Scientist: The target is the chaperone NapD from Betaproteobacteria.

Target sequence: MAEVHITSAVAFVKPERAVAIAADIVRRGLADVPQADDASGRLVVLIEKPSTGDVLDTIDAIRALNGVLAIHLVYQHVEDESVLAEDHS

Starting minibinder: SREEIRRFARELGEQFAEEARRLLAEQAPLVAGLSDEARRRVYEEILSDLATVKVFHFRRFIRRFLQ

Structure prediction before any mutation:
Amino acid sequence: MAEVHITSAVAFVKPERAVAIAADIVRRGLADVPQADDASGRLVVLIEKPSTGDVLDTIDAIRALNGVLAIHLVYQHVEDESVLAEDHS
Amino acid sequence: SREEIRRFARELGEQFAEEARRLLAEQAPLVAGLSDEARRRVYEEILSDLATVKVFHFRRFIRRFLQ
Repeated sequence: MAEVHITSAVAFVKPERAVAIAADIVRRGLADVPQADDASGRLVVLIEKPSTGDVLDTIDAIRALNGVLAIHLVYQHVEDESVLAEDHS
Repeated sequence: SREEIRRFARELGEQFAEEARRLLAEQAPLVAGLSDEARRRVYEEILSDLATVKVFHFRRFIRRFLQ
């Protein structure tokens, strides 16, 4: 069953590590980082994965990066291609 | 659309990060002397509280998605 989970989260990181962490996240294919605030050490990450398990694994991988203090899921939306073609309510 | 949902997810994350910045700045004196582990617990508590407040503040923007 093909699904797309579109998830945003905020990672709090050591400010000196913010650029390197954002680059690592993108390089590893874990997520997109549309906003990185180096001065305050905050990263907005956009995770698009095919399952909830993959999203959780991605969050755990980001949390495990050196310098990541916390990460919290903000918004999650699950798209099902067949369901999106149908009337919702 | 998929692109519109991605935009909403990004914008909600950005707004959440900004509100978190304000709350963490207020808590900075309280966390200044804490260990890394204790500071992480405080940040996670703050983020959990913000997730609840953020749902209230953004309902008018995302009502289509909540119905």

All structures and outcomes here are computed, with nothing measured in a lab.

Is the S1E+R2H+R10E+A17M candidate a stronger or weaker binder than the starting design?

Colleague: Weaker, by prediction. Neither design settles into a reliable position on the target, so contacts cannot explain the loss. The starting design remains the running best.

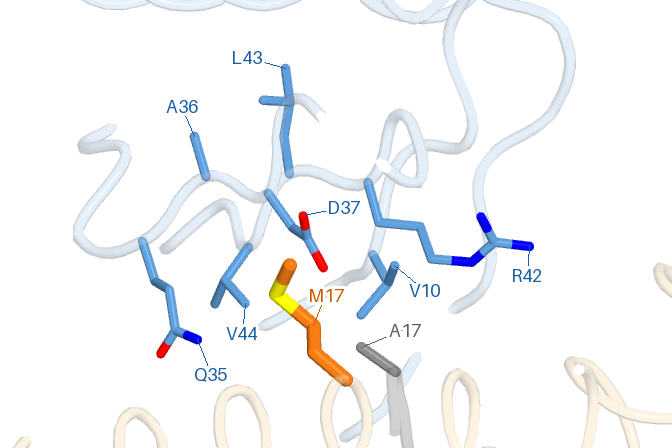
A17M, with the old side chain gray, the new one orange, and target residues including Val10, Arg42 and Val44 blue. Here and below, any dashes link polar atoms that lie close in one sampled model; some don't hold up in repeat predictions, and the text doesn't count them.

Scientist: Does R21K strengthen how the binder holds onto the target?

Colleague: No, predicted binding stays roughly where it was. Lysine preserves the positive charge at this spot in the binder's first helix, and the binder's placement is still uncertain. Arg21 stays.

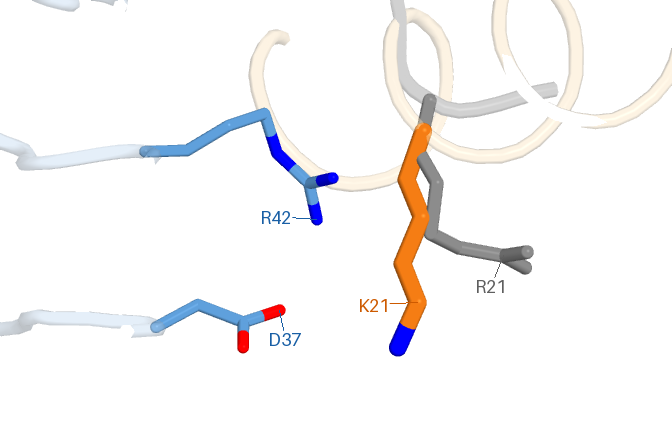
R21K near the target's Asp37 and Arg42.

Scientist: Does the I5V+R10I+G13A+V55L candidate hold on to the target more tightly?

Colleague: Seemingly yes, according to the prediction, and it becomes the running best. The binder now takes a definite position. Along its first helix, Val5 rests against the target's Ile6 and His77, Ile10 against Pro34, and Ala13 against Val44 and Val74. Leu55, in its second helix, makes no lasting contact. Nonpolar side chains plausibly suit this largely hydrophobic surface, and alanine favors a helix more than glycine does, but no single replacement can take the credit.

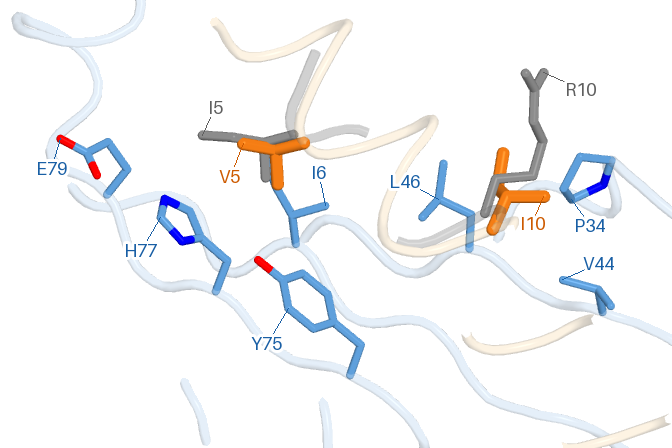
I5V and R10I among target residues including Ile6, Pro34 and His77.

Scientist: Should the L24K candidate bind worse than the running best?

Colleague: Yes, it is predicted to bind worse, so Leu24 stays. That binder leucine lies against the target's Phe12, and with lysine the complex loses its clear arrangement. A charged group is probably a poor substitute for a hydrophobic cover on that ring.

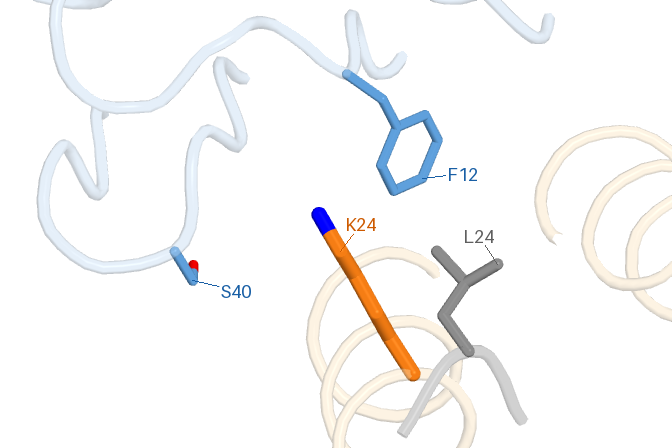
L24K beside the target's Phe12 and Ser40.

Scientist: Would R21E disrupt binding to the target?

Colleague: No, it enhances predicted binding and is carried forward. The binder's Arg21 presses against the target's Arg42, putting two positive charges together. Glutamate forms a salt bridge there instead, which apparently outweighs its closeness to the target's negative Asp37. It also fits lysine's failure to help. The binder's Ala51 loses contact with the target's His72 along the way.

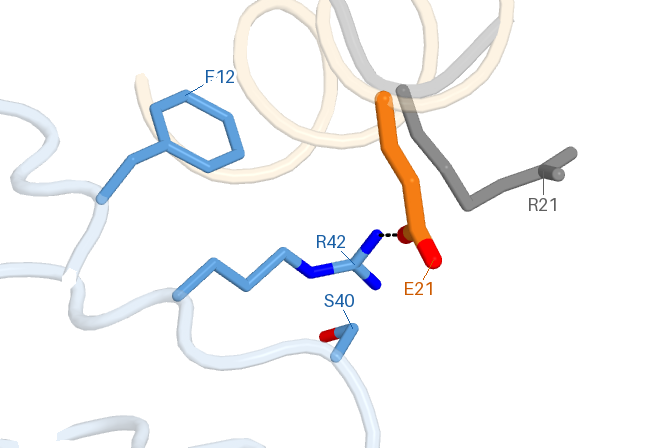
R21E with the target's Phe12, Ser40 and Arg42.

Scientist: How would binding shift if the binder took on L34M?

Colleague: It would probably not shift, going by the prediction. Position 34 lies in a binder loop, where neither leucine nor methionine keeps in touch with the target. Leu34 is retained.

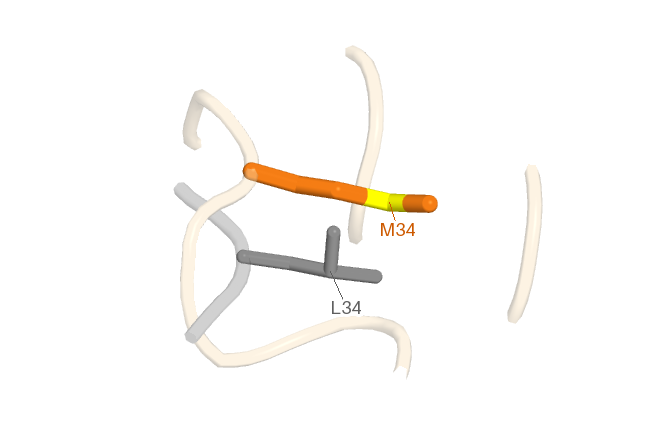
L34M, with no target residue close enough to draw.

Scientist: Is the I10A+A13L+A20Q+D36S candidate stronger or weaker than the running best?

Colleague: Far weaker in the prediction, and it is dropped. In the running best, the binder's Ile10 meets the target's Pro34 and Leu46, Ala13 meets Val44 and Val74, Ala20 meets Phe12, and Asp36 just grazes Lys14. The candidate has no dependable placement. Shrinking position 10 may leave a gap, while enlarging 13 and 20 may crowd a close fit, though these effects cannot be separated.

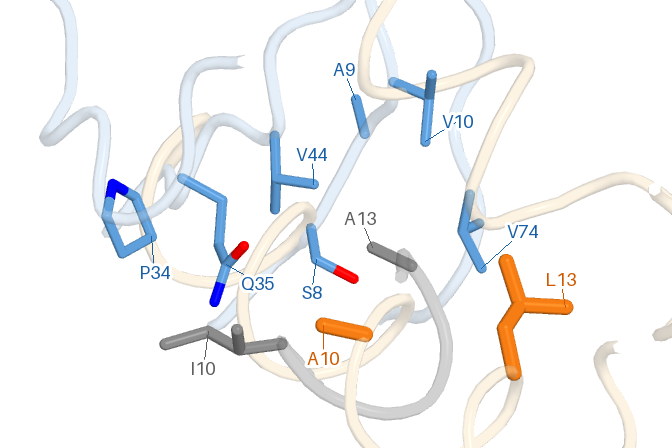
A13L and I10A laid onto the earlier design's pose, near target residues including Pro34, Val44 and Val74.

Scientist: Does E18K strengthen the binder's hold?

Colleague: No, computed binding is about unchanged, and Glu18 stays. Either side chain only brushes the target's Arg42 from the first helix, which may be why charge matters less here than at binder position 21.

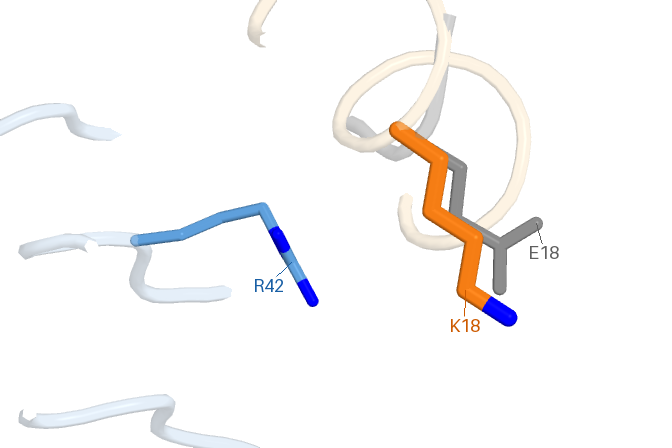
E18K near the target's Arg42.

Scientist: Does the A17G+E18Q+Q27R candidate grip the target more tightly?

Colleague: Seemingly yes, as modelled, and all three replacements are kept. The binder's Ala17 sits against the target's Val10 and Arg42, whereas Gly17 only skims those two and Phe12. Binder position 18 still grazes Arg42, and 27 stays clear of the target. Meanwhile, the binder's Glu21 gains a hydrogen bond to the target's Ser40. Removing a methyl group might let the first helix settle differently, but that replacement is not tested alone.

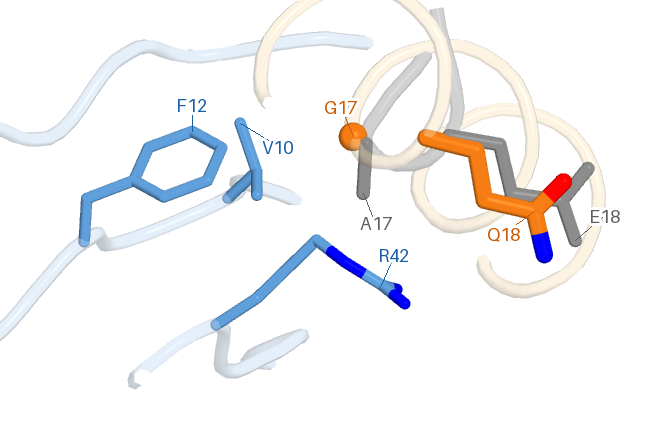
A17G and E18Q with the target's Val10, Phe12 and Arg42.

Scientist: In deciding what to keep, should we expect L24V+E44M+S48N to bind worse than the running best?

Colleague: Yes, it is expected to bind worse, so it is set aside. The binder's shorter Val24 no longer reaches the target's Phe12. In the second helix, Glu44 has a salt bridge to the target's Arg63 and a hydrogen bond to its Ile71 backbone, while Met44 keeps only a contact with its Ala70. These losses seem to outweigh the gains: binder Asn48 hydrogen-bonds to target His72, binder Asp36 pairs with target Lys14, and binder Tyr43 meets target Phe12.

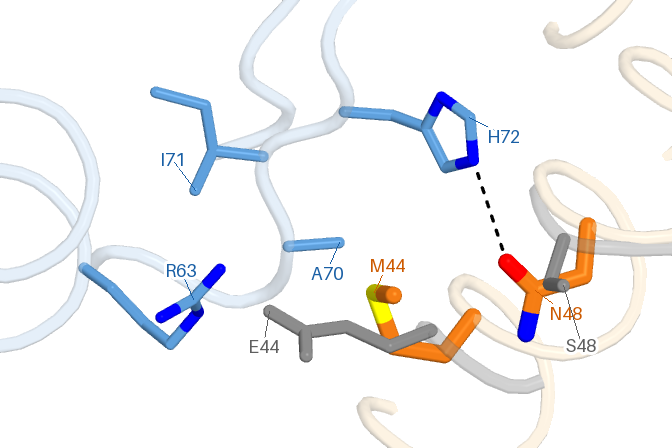
E44M and S48N beside the target's Arg63, Ala70, Ile71 and His72.

Scientist: Would R6N+E44K disrupt binding?

Colleague: Yes, predicted binding is severely disrupted, and neither replacement is kept. The binder's Arg6 lies along the target's Leu46 and forms a salt bridge with its Glu48, which neutral asparagine cannot do. Lysine at binder position 44 would face the target's Arg63 with a like charge. Either change could contribute, and the candidate no longer docks in a well-defined way.

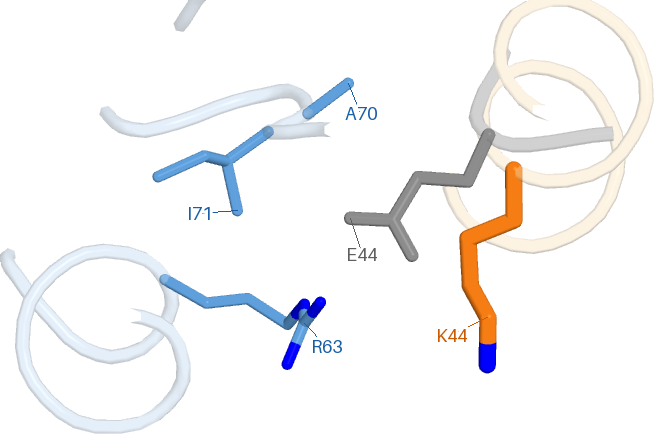
E44K laid onto the earlier design's pose, with the target's Arg63, Ala70 and Ile71.

Scientist: How would binding shift with R59E?

Colleague: It is predicted to hold level, so Arg59 stays. This second-helix position makes no sustained target contact with either charge. Elsewhere, the binder's Arg2 switches its salt bridge from the target's Glu48 to Glu81, and the binder's Glu21 loses its hydrogen bond to the target's Ser40, with no evident net effect.

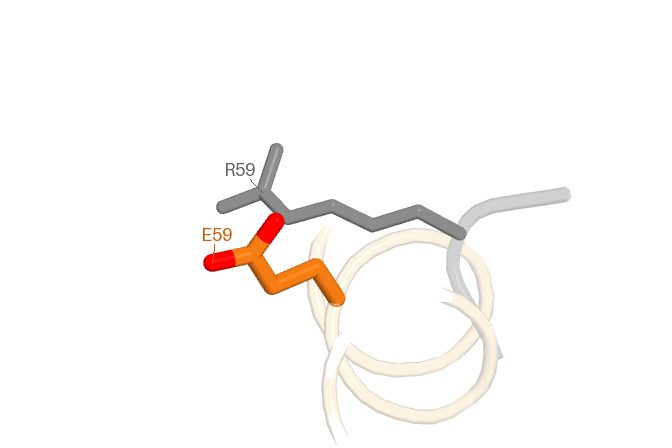
R59E, with the old binder laid onto the new pose and no target residue near enough to draw.

Scientist: Is the E21T+L24S+R39Q+R40L candidate a stronger or weaker binder than the running best?

Colleague: Much weaker, as computed, and it is discarded. The binder's Thr21 offers the target's Arg42 a hydrogen bond in place of a salt bridge, and Ser24 lets go of the target's Phe12. In the second helix, Leu40 still touches the target's Leu69 but leaves Arg63, which also loses its salt bridge to the binder's Glu44. Gln39 removes a positive charge near the target's Lys14, but any relief seems swamped by the combined losses.

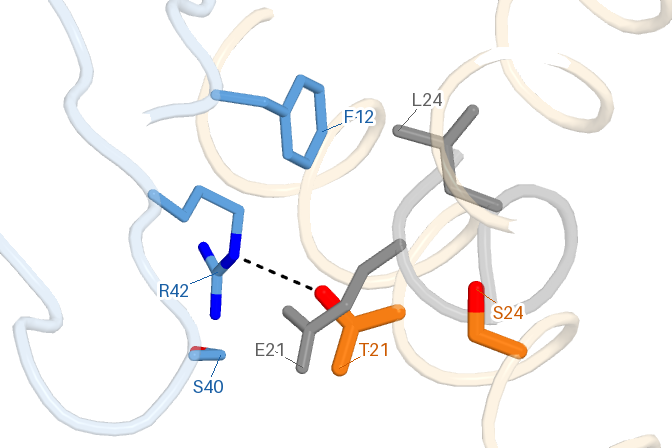
E21T and L24S near the target's Phe12, Ser40 and Arg42.

Scientist: Does E4L strengthen how the binder holds on?

Colleague: Yes, it strengthens predicted binding and joins the running best. Neither residue at this position, early in the first helix, engages the target consistently, so the contacts do not explain the gain.

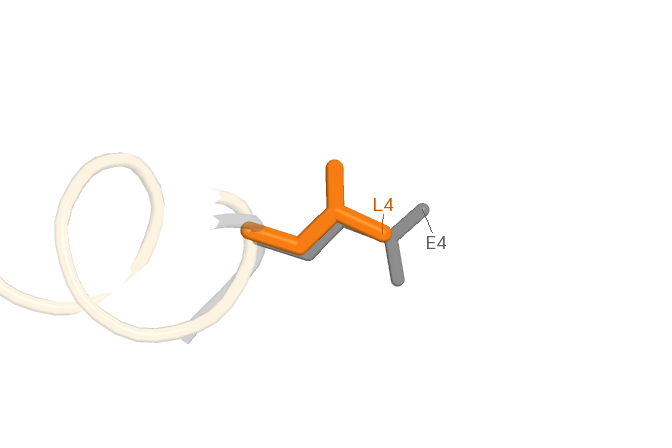
E4L, with no target residue within drawing range.

Scientist: Does the S1T+E44F+S48L+R59I candidate hold on more tightly?

Colleague: Seemingly not; its modelled grip loosens greatly, and the running best stands. The binder's Phe44 keeps none of glutamate's contacts with the target's Arg63, Ala70 and Ile71, and the binder's Arg40 also leaves Arg63. Leu48 loses a light touch on the target's His72, Thr1 just reaches the target's Leu84, and Ile59 stays out of contact. Position 44 is a plausible cause, although it does not change alone.

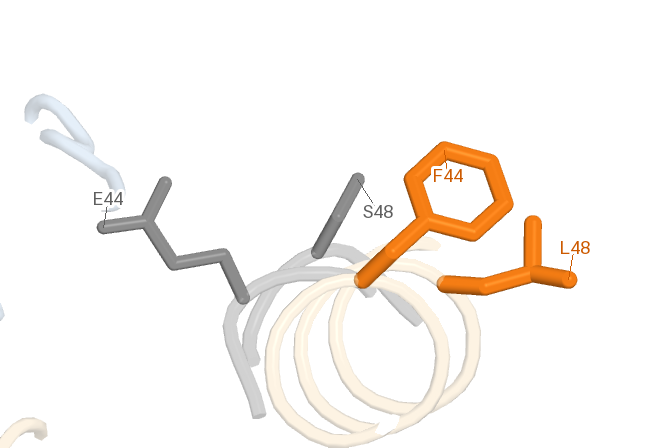
E44F and S48L, with the old binder laid onto the new pose and no target residue close enough to show.

Scientist: Should the L12Y+R59E+I62A candidate bind worse than the running best?

Colleague: No, it is predicted to bind about the same, and it is not adopted. The binder's Tyr12 keeps leucine's contact with the target's Tyr75 and adds Val74, while the binder's Phe8 also meets Tyr75. Binder positions 59 and 62 have no regular contact before or after. Added contacts need not add up to a better design.

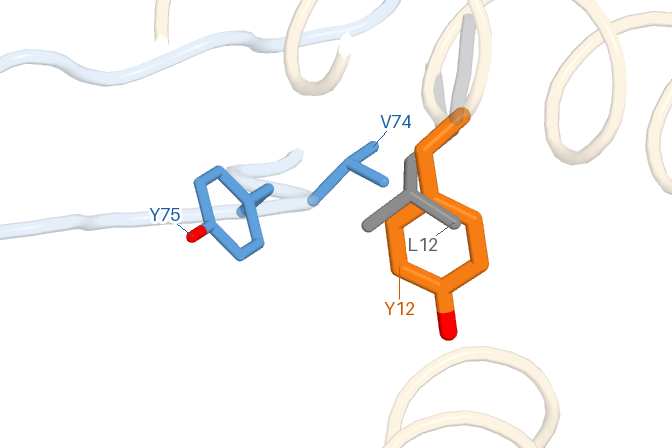
L12Y beside the target's Val74 and Tyr75.

Scientist: Would R40L on its own disrupt binding?

Colleague: Yes, computed binding falls sharply, so Arg40 stays. This binder arginine lies against the target's Arg63 and hydrogen-bonds to the backbone of its Val68. Leucine touches the target's Leu69 and Ala70 instead, and its side chain cannot form hydrogen bonds. The site appears to prefer a long side chain with a polar tip, despite the positive charge nearby.

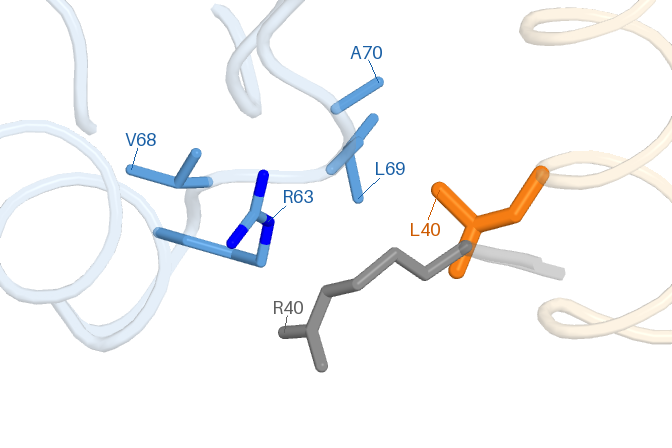
R40L with the target's Arg63, Val68, Leu69 and Ala70.

Scientist: How would binding shift if the binder took on P29E+V31L?

Colleague: It would probably strengthen, by prediction, and both replacements are carried forward. Neither first-helix position holds a target contact before or after, but the second helix's contacts change. The binder's Asp36 gains a salt bridge with the target's Lys14, and Tyr43 meets the target's Phe12. The binder's Arg40 leaves the target's Arg63, while Glu44 loses its salt bridge there and its contact with the target's Ala70. Proline constrains the backbone, so an indirect change in shape is plausible, though either replacement could be responsible.

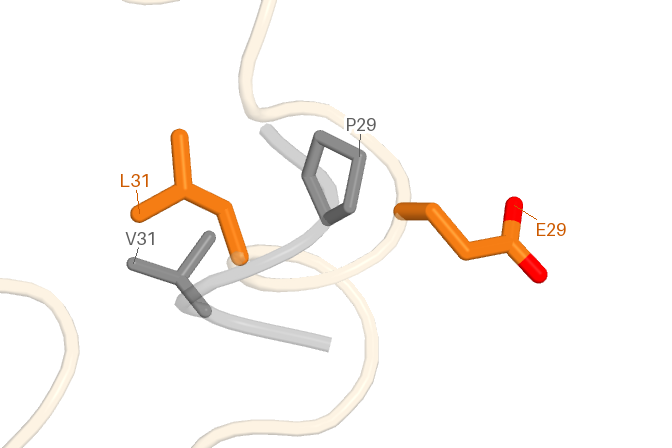
P29E and V31L, with the old binder laid onto the new pose and no target residue in drawing range.

Scientist: Is the L47A candidate stronger or weaker than the running best?

Colleague: Far weaker, the prediction says, so Leu47 stays. From the binder's second helix it spans the target's Phe12, Ala70 and His72, while alanine reaches only His72, probably leaving a hydrophobic gap. The binder's Glu21 also loses touch with Phe12. Binder Glu14 and Phe16 gain contacts with target Gln35 and His72 respectively, and binder Arg39 is no longer near target Lys14, but these changes do not appear to compensate.

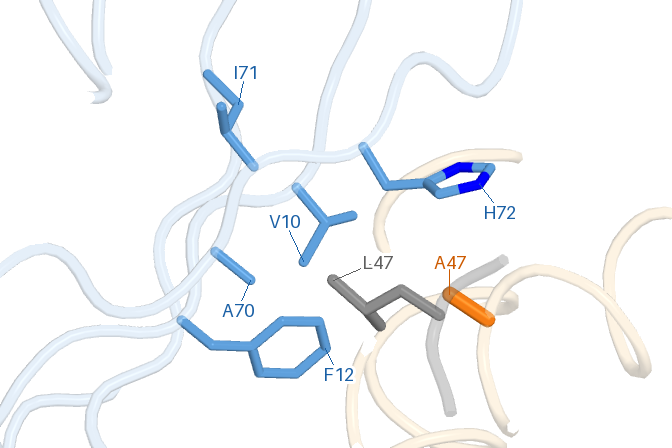
L47A among target residues including Phe12, Ala70 and His72.

Scientist: Which design is best overall?

Colleague: The one carrying E4L+I5V+R10I+G13A+A17G+E18Q+R21E+Q27R+P29E+V31L+V55L. It is predicted to bind far better than the starting design, with a confidently modelled interface.

Final sequence: SRELVRRFAIELAEQFGQEAERLLAERAELLAGLSDEARRRVYEEILSDLATVKLFHFRRFIRRFLQ

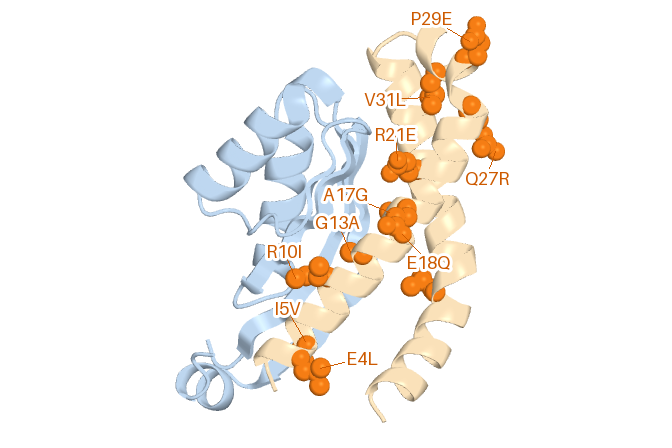
The whole final complex, with the target pale blue, the binder pale orange and side chains that differ from the start as orange spheres.

Scientist: What does this target want from a binder?

Colleague: The predictions favor a closely fitted nonpolar face on the first helix. Binder Val5 meets target Ile6 and His77, Ile10 covers target Pro34 and Leu46, and Ala13 and Phe16 lie over target Val10, Val44 and Val74. The target's Tyr75 is met by binder Phe8, Ala9, Leu12 and, from the second helix, Ile62. The target's Phe12 is surrounded by binder residues including Ala20, Leu24, Tyr43 and Leu47, and single replacements support keeping both of those leucines.

Around that face, they favor complementary charges. The clearest case is binder Glu21 opposite target Arg42, which binder Glu14 also pairs with. Binder Arg2 and Arg6 pair with target Glu48, and binder Asp36 with target Lys14. Arginine is strongly preferred to leucine at binder position 40. Glu44 also looks worth keeping, since every candidate replacing it fares worse, but it never changes alone and the best design does without its salt bridge.

The predictions argue against a positive charge at binder position 21, lysine at 24 and shrinking 47 to alanine. Less certainly, because the evidence comes from combined replacements, they also argue against shortening 24 or adding bulk at 13 and 20.